The surface that the binder covered on its target, a DUF2190 family protein from a Phycisphaerae bacterium, was made of short strands and adjoining loops, with nonpolar side chains set among polar and charged ones. The binder was a 73-residue minibinder with two helices.

Target sequence: MPARFVQRGLAVDFVPTVNVALGEVVVQGDLVGIARRNIRANTQGSLAVSGVFDIPKATGSGTQITVGAKVYWDANNKVGTASDGAGANKLVGKAVRTAPDTSMFVRVRLTQ

Starting binder: SGGYTEEDIREMEQEKRDYSRDSRRDIREEEEKGDGDEELLEFEKQKFRRMMRFARRQIRRARRDYLERLAKQ

This is the structural model for those sequences.
């Protein structure tokens, strides 16, 4: 059967089981998105799955994320990191500028 | 962790200011769309407060590191 166009896919619908705050990074398997609005538990909301976002990053030695590097979501520490955590951290996207050791945020182009 | 310069700290403070300004604007826009959900808005504000605490801790650590290195010169 041929594929059928449904939507552009810049955002996807989802129904959370808990409240989701504006700006929260949400992981659904390998699909990572960001809530652009508050979403009440058990109601349909939207996750951005494309675009450029600043997400939190830890600072200190060894934390630099160079432009073009893959950025993963460390759900335990709620930060973007260059480490895939031995497969535990899901890909968020790629850094669009270098975030030095001192940067508290990393700017990421969402990719899947 | 170490080796922060005065310029690094200034950049970190600017990052915090930019993030705070953008976050407050986003929160205000959500309030203006107004489904009247106080609980959900408070949840968002709590997340914002946690992020600001994180940023302040990082800047405080960097400033302490800088001052300690300066004192050794």
């Amino acid at each position: 059967m041929p594929a059928r166009f449904v939507q552009r896919g810049l955002a996807v619908d989802f129904v959370p089981t808990v409240n989701v705050a504006l700006g929260e990074v949400v992981v659904q398997g390998d699909l990572v998105g960001i809530a652009r609005r508050n979403i009440r538990a058990n109601t349909q909301g939207s996750l951005a799955v494309s675009g450029v976002f600043d997400i939190p990053k830890a600072t200190g030695s060894g934390t630099q994320i160079t432009v073009g590097a893959k950025v993963y979501w460390d759900a335990n520490n709620k930060v973007g990191t260059a480490s895939d955590g031995a497969g535990a951290n899901k890909l968020v996207g790629k850094a669009v500028r270098t975030a030095p050791d001192t940067s508290m945020f990393v700017r990421v182009r969402l990719t899947q | 962790s170490g080796g922060y310069t005065e310029e690094d700290i200034r950049e970190m403070e600017q990052e915090k200011r930019d993030y705070s300004r953008d976050s407050r604007r986003d929160i205000r826009e959500e309030e203006e769309k107004g489904d009247g959900d106080e609980e959900l808005l408070e949840f968002e504000k709590q997340k914002f407060r946690r992020m600001m605490r994180f940023a302040r801790r990082q800047i405080r650590r960097a400033r302490r590191d800088y001052l300690e290195r300066l004192a050794k010169q």

All structures and binding outcomes were computed, and none was measured in the laboratory. Each variant was made from, and compared with, the best design so far, called the parent.

The first variant combined Y4S, E15D and E39N. Binder Y4 had rested on target T102, E15 had lain against target S103 and F105 while hydrogen bonding to the M104 backbone, and E39 had only grazed the target. According to the prediction, the variant bound worse than the parent. It had no reliable placement, perhaps because two contacting side chains were shortened at once, and the starting design remained the parent.

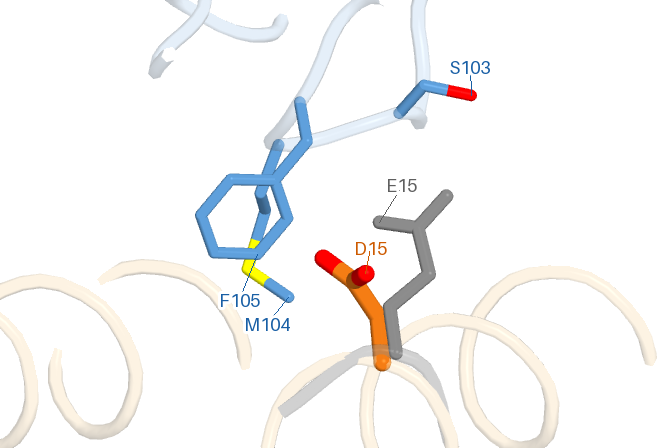
E15D is shown near target S103, M104 and F105, with the variant laid onto the parent's pose, the old side chain gray, the new one orange and target residues blue. Dashes in these pictures mark polar contacts in a single prediction; the text counts only contacts that most of the models share.

D37Y and L41M changed a loop aspartate that formed a salt bridge with target R40 and a helix 2 leucine that brushed target N38. Together they produced looser predicted binding and were dropped. Neither new residue held a steady contact, and binder L40 and E44 lost some packing. Removing the charge pair may have loosened this end of the interface, though neither edit was tested alone.

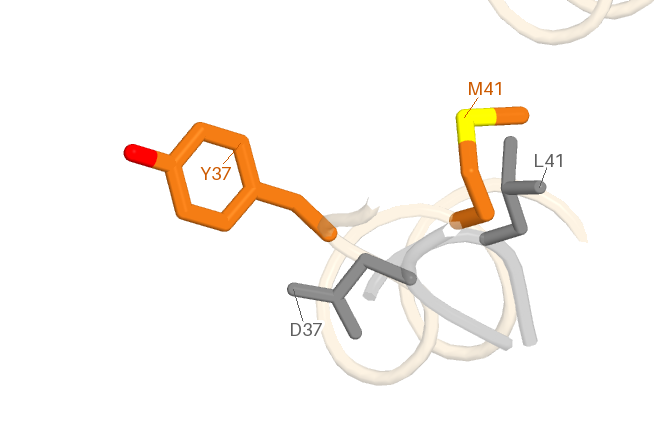
D37Y and L41M are shown with the old binder laid onto the new pose and no target residue close enough to draw.

E11A in helix 1 and D65E in helix 2 replaced residues with no steady hold on the target. The computed verdict was an improved binder, which became the parent. The new residues made no steady contact either, and binder M12 and I59 lost their packing on target M104, so the contacts did not explain the gain. Both substitutions generally favor helices, which may have helped.

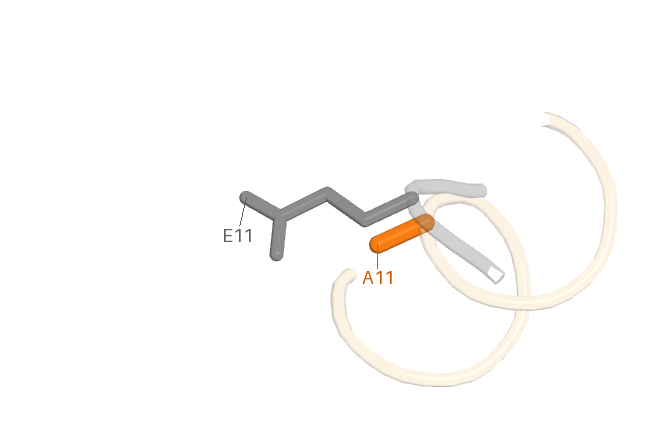
E11A is shown with no target residue close enough to draw.

M12W enlarged a helix 1 methionine that lay against target T59 and T102. In the model, it appeared to compromise binding severely, and it was discarded. No dependable pose emerged. A rigid indole probably could not fit between target loops that had accommodated a slender, flexible chain.

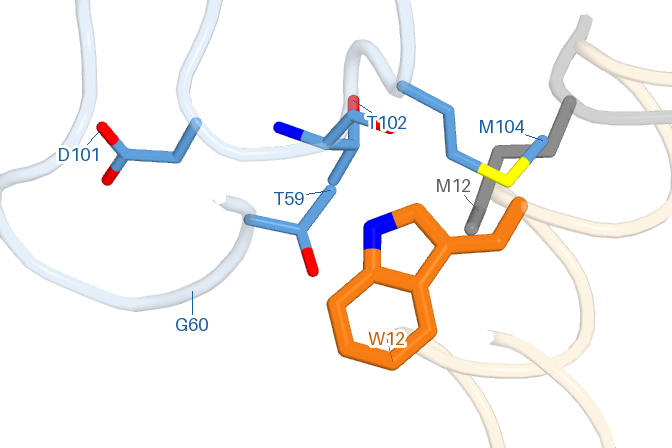
M12W is shown with target T59, G60, D101, T102 and M104.

K16E reversed the charge of a helix 1 residue at the fringe of target M104. With it in place, predicted binding was weaker than for the parent, which was retained. The glutamate also only skimmed M104, while packing on that methionine passed from binder E15 to M12 and I59. These small exchanges offered no clear explanation.

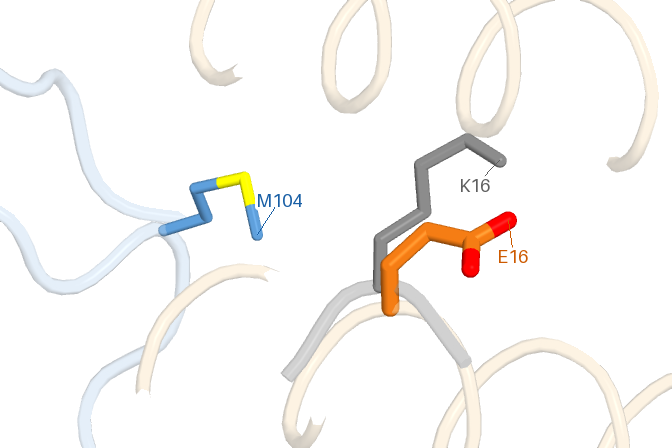
K16E is shown beside target M104.

R49I put a nonpolar side chain in place of a helix 2 arginine that had no steady target contact. In this variant, modelled recognition of the target was better, and the edit was carried forward. The isoleucine made no steady contact itself, but the pose shifted. Binder Y4 left target T102 to hydrogen bond with T59, binder M12 settled on target M104, and binder Y19 met target D54. Binder E15 and D26 lost their packing on target M104 and L22, respectively. The benefit was presumably indirect, arising from how the helices sat on the surface.

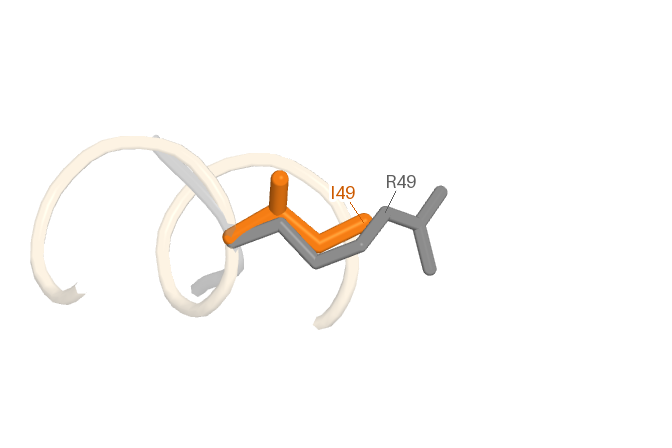
R49I is shown with the old binder laid onto the new pose and no target residue close enough to draw.

D8S, F54H and Q58A came together. Binder D8 had touched target T102, F54 had packed against target P56, V79 and M104, and Q58 had also leaned on M104. The variant was predicted to bind better than the parent and replaced it. Binder H54 gave up target V79, kept P56 and M104, reached F105, and hydrogen bonded to the backbones of K57 and M104. Binder A58 still met M104 and S8 grazed T102, while the binder's G2 and Y4 gained hydrogen bonds to target S61 and the T59 backbone, respectively. A ring able both to pack and to satisfy backbone polar groups plausibly suited this site, but the credit belonged to the three edits jointly.

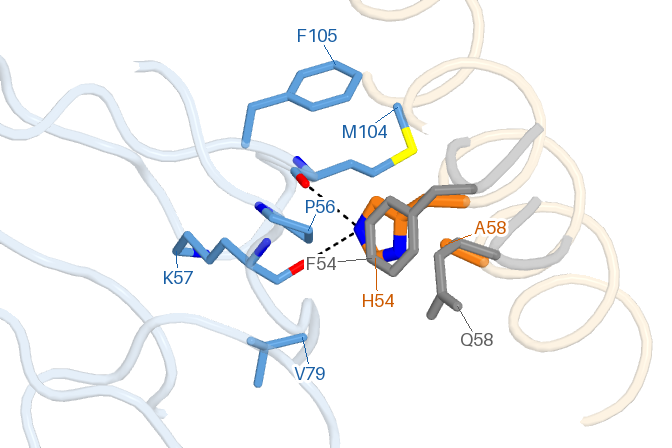
F54H and Q58A are shown with target P56, K57, V79, M104 and F105.

L40F and M52F introduced aromatic rings into helix 2, where the old residues had just reached target R36 and F105, respectively. The pair produced looser computed binding than the parent and was not kept. Neither ring found a steady contact, so the added bulk apparently bought no useful packing.

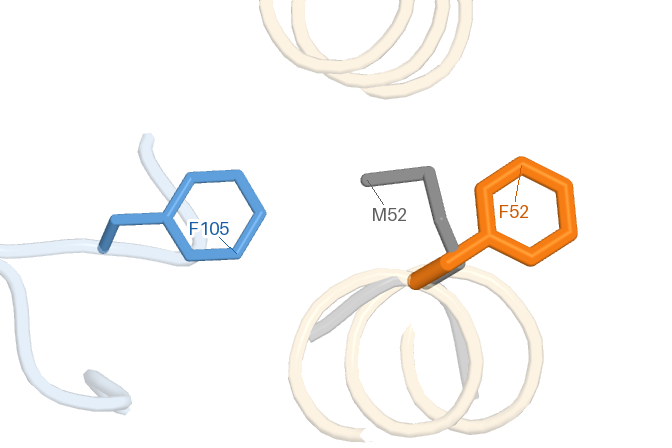
M52F is shown near target F105.

F48H altered a helix 2 ring that had no lasting contact with the target. The predicted verdict was an equivalent binder, and the parent stood. The histidine likewise stayed off the target, which probably explained the tolerance.

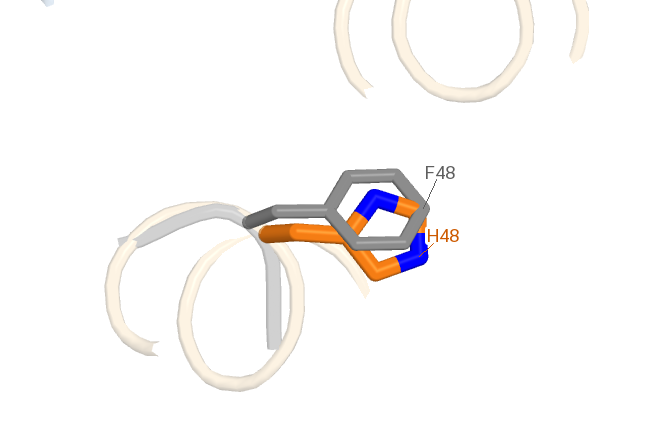
F48H is shown with no target residue close enough to draw.

K47T shortened a helix 2 lysine that lay against target D54. In the calculation, it appeared to boost binding, and it joined the parent. The threonine only lightly touched target L22 and G23. A compact side chain may have fitted better over this leucine and glycine, and the lysine, despite its acidic neighbor, had shown packing rather than a salt bridge.

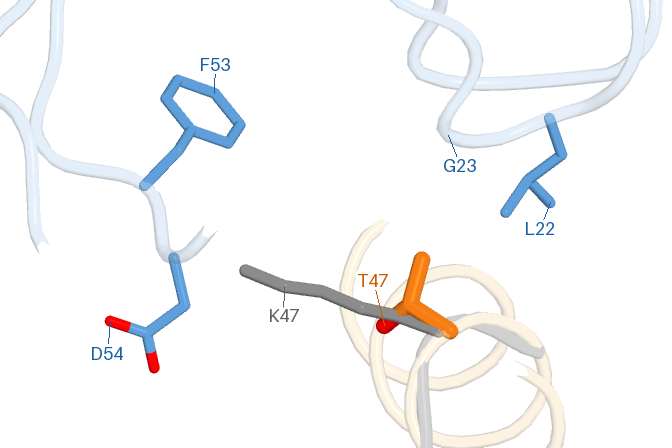
K47T is shown with target L22, G23, F53 and D54.

E29A and K72A removed a charge from each helix, at positions with no steady target contact. With both in place, expected binding was about the same as for the parent, so they were not adopted. The alanines also stayed clear of the target, consistent with positions that contributed little to recognition.

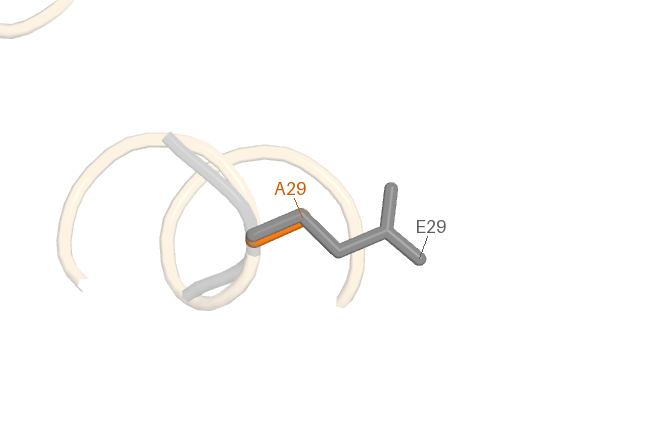
E29A is shown with no target residue close enough to draw.

G3N, T47H and H54F were tried next. Binder G3 had brushed target S61, T47 had skimmed target L22 and G23, and H54 had combined packing with hydrogen bonds to the target's K57 and M104 backbones. Predicted recognition was poorer, and the edits were set aside. Binder N3 still brushed S61, and H47 packed on target D54 and bonded to its backbone. Binder F54 regained target V79 but lost F105 and the hydrogen bonds, and binder F43 came off target I34. The new bond evidently did not offset these losses, although no single edit could be blamed.

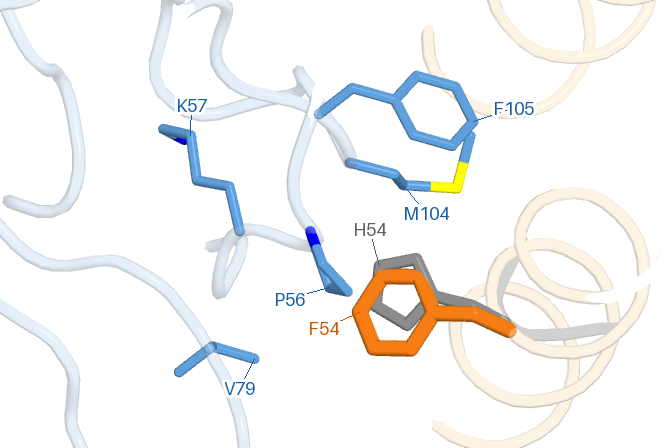
H54F is shown with target P56, K57, V79, M104 and F105.

Another variant joined E15Q, Y19S and E42Y. Binder E15 had lain along target S103 to F105, hydrogen bonding to S103 and the M104 backbone. Binder Y19 had packed on target D54 and F105 and bonded to D54, whereas E42 had scarcely reached target L22. By the prediction, the variant bound worse, leaving the parent unchanged. Binder Q15 bonded to the target's T102 and M104 backbones and Y42 packed on L22, but S19 lost D54 and only grazed F105. Binder A55 gained target F105, while M51 slipped off target I55 and P56. Loss of the tyrosine at 19 was a plausible cause, though not an isolated one.

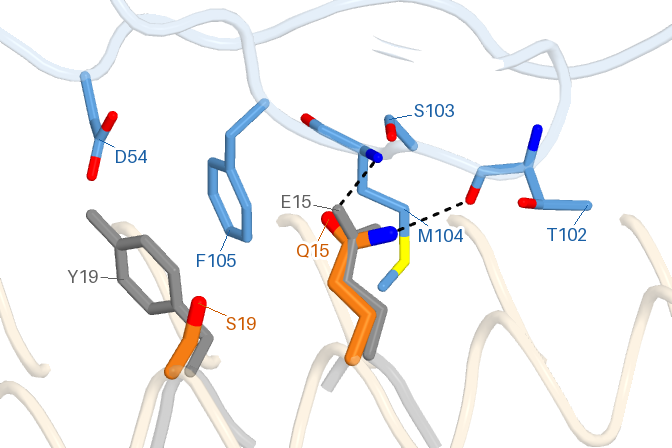
E15Q and Y19S are shown with target D54, T102, S103, M104 and F105.

E15N then changed that same glutamate alone, at its seat along target S103 to F105. It produced modelled binding equivalent to the parent's and was not taken up. The asparagine lost the hydrogen bond to S103 but preserved the packing and the bond to the M104 backbone. Neither the negative charge nor the full length of glutamate therefore seemed essential.

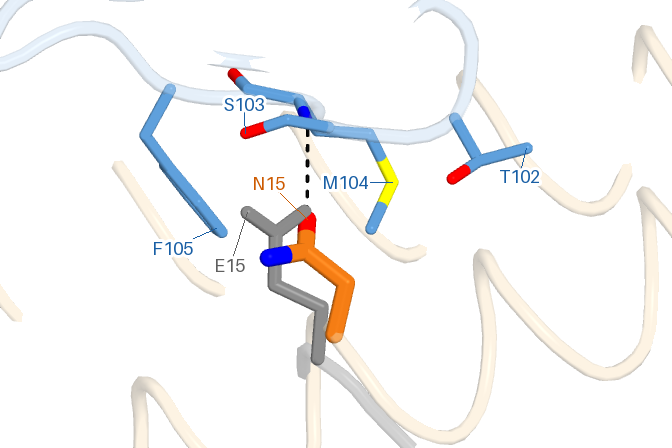
E15N is shown with target T102, S103, M104 and F105.

E15S was paired with F43K, which replaced a helix 2 ring nestled among target L22, G23, I34, R36 and F53. The computed verdict was a greatly impaired binder, and the parent was kept. Binder S15 merely grazed its target loop, and K43 packed only on target L22 and R37. Binder M51 lost target I55 and P56, and H54 lost its bond to target K57, although A55 gained target F105. A lysine was probably ill suited to a largely nonpolar patch bordered by arginines, but the serine may have shared the cost.

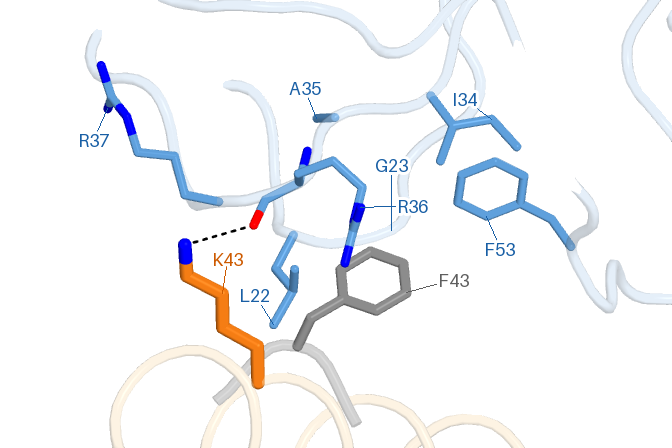
F43K is shown with target L22, G23, I34, A35, R36, R37 and F53.

E39D and R50E altered helix 2, where E39 had lightly touched target R36 and R37, and R50 had hydrogen bonded to the target L22 backbone. In the model, the pair appeared neutral and was not retained. Binder D39 formed a salt bridge with R37, while E50 had no steady contact. The gain and loss may have cancelled, or both may have mattered little.

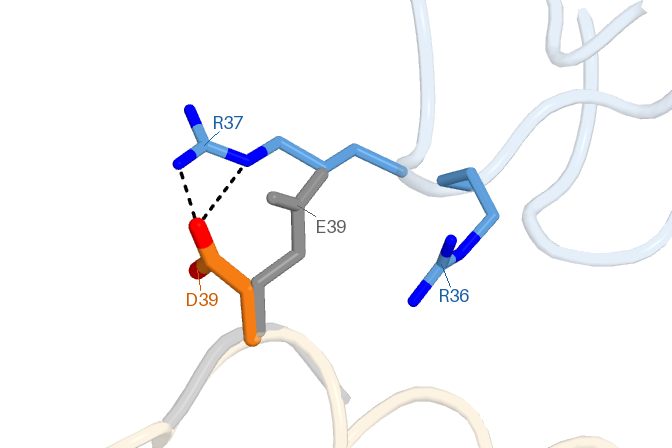
E39D is shown with target R36 and R37.

T47K and H54F restored two starting residues, replacing the threonine beside target L22 and G23 and the histidine bonded to the target's K57 and M104 backbones. With these in place, predicted binding was weaker than for the parent, and they were rejected. Binder K47 just reached target L22 and D54, and F54 again packed without hydrogen bonds. This fitted a preference for histidine at 54 without proving it, since lysine at 47 had already fared worse than threonine.

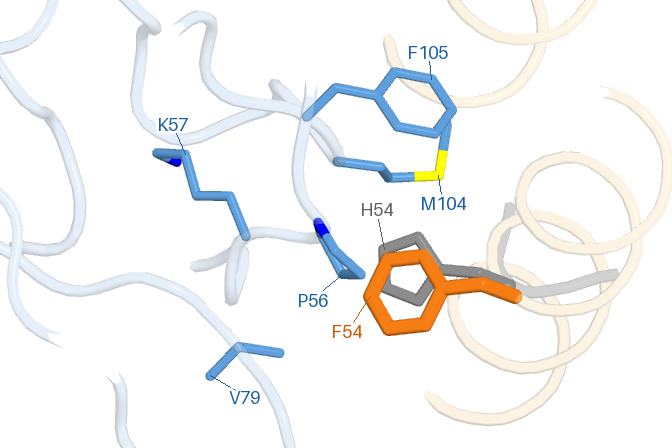
H54F is shown among target P56, K57, V79, M104 and F105.

Y19D replaced the helix 1 tyrosine that packed on target D54 and F105 and hydrogen bonded to D54. Computed recognition of the target was far poorer, and the parent stayed. The variant could not be placed with confidence. Aspartate removed the ring and brought a negative charge toward target D54, so lost packing and repulsion probably acted together.

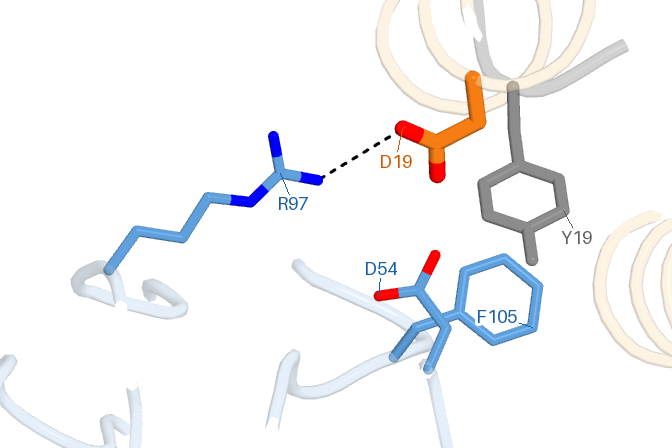
Y19D is shown with target D54, R97 and F105.

M12K, E15H and I59N changed three binder residues that all touched target M104, with M12 also meeting target T59 and T102, and E15 target S103 and F105. According to the prediction, the variant bound far worse than the parent, and it was abandoned. No reliable pose was found. Charged and polar replacements may have spoiled the nonpolar cover over M104, though their separate effects were unknown.

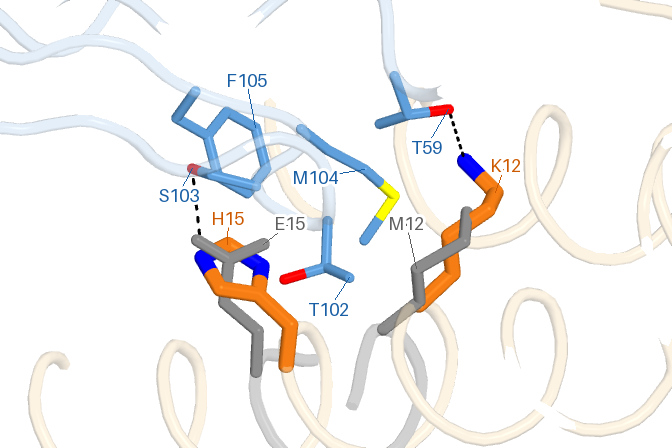
E15H and M12K are shown with target T59, T102, S103, M104 and F105.

The best design overall was the parent established by K47T, carrying D8S, E11A, K47T, R49I, F54H, Q58A and D65E. It was predicted to bind far better than the starting design, with a confidently modelled interface.

Final binder: SGGYTEESIRAMEQEKRDYSRDSRRDIREEEEKGDGDEELLEFEKQTFIRMMRHARRAIRRARREYLERLAKQ

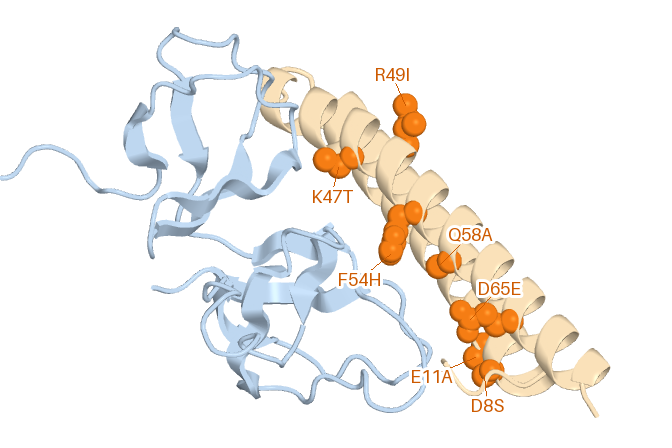
The whole final complex is shown with the target pale blue, the binder pale orange and the side chains that differ from the start as orange spheres.

The predictions favored a binder that covered two largely nonpolar patches and hydrogen bonded along their edges. Around target P56, M104 and F105, the packing came from binder M12, M51, H54, A55, A58 and I59, with a flexible methionine preferred to tryptophan at 12. The patch around target L22, G23, I34 and F53 held an aromatic ring at binder 43, with a compact threonine favored nearby at 47. Binder 19 was best served by tyrosine, which both packed and bonded to target D54. Binder 15 accepted glutamate or asparagine, each able to bond to the target M104 backbone. Histidine at binder 54 and the binder's G2 and Y4 secured the target loop from K57 to S61, although their individual contributions were not established. Isoleucine at binder 49 helped without a steady contact of its own.

The predictions argued against an acid at binder 16 or 19 and, with less certainty because the edits came in groups, against lysine at 12 or 43, a polar residue at 59, phenylalanine at 54 and added rings at 40 and 52.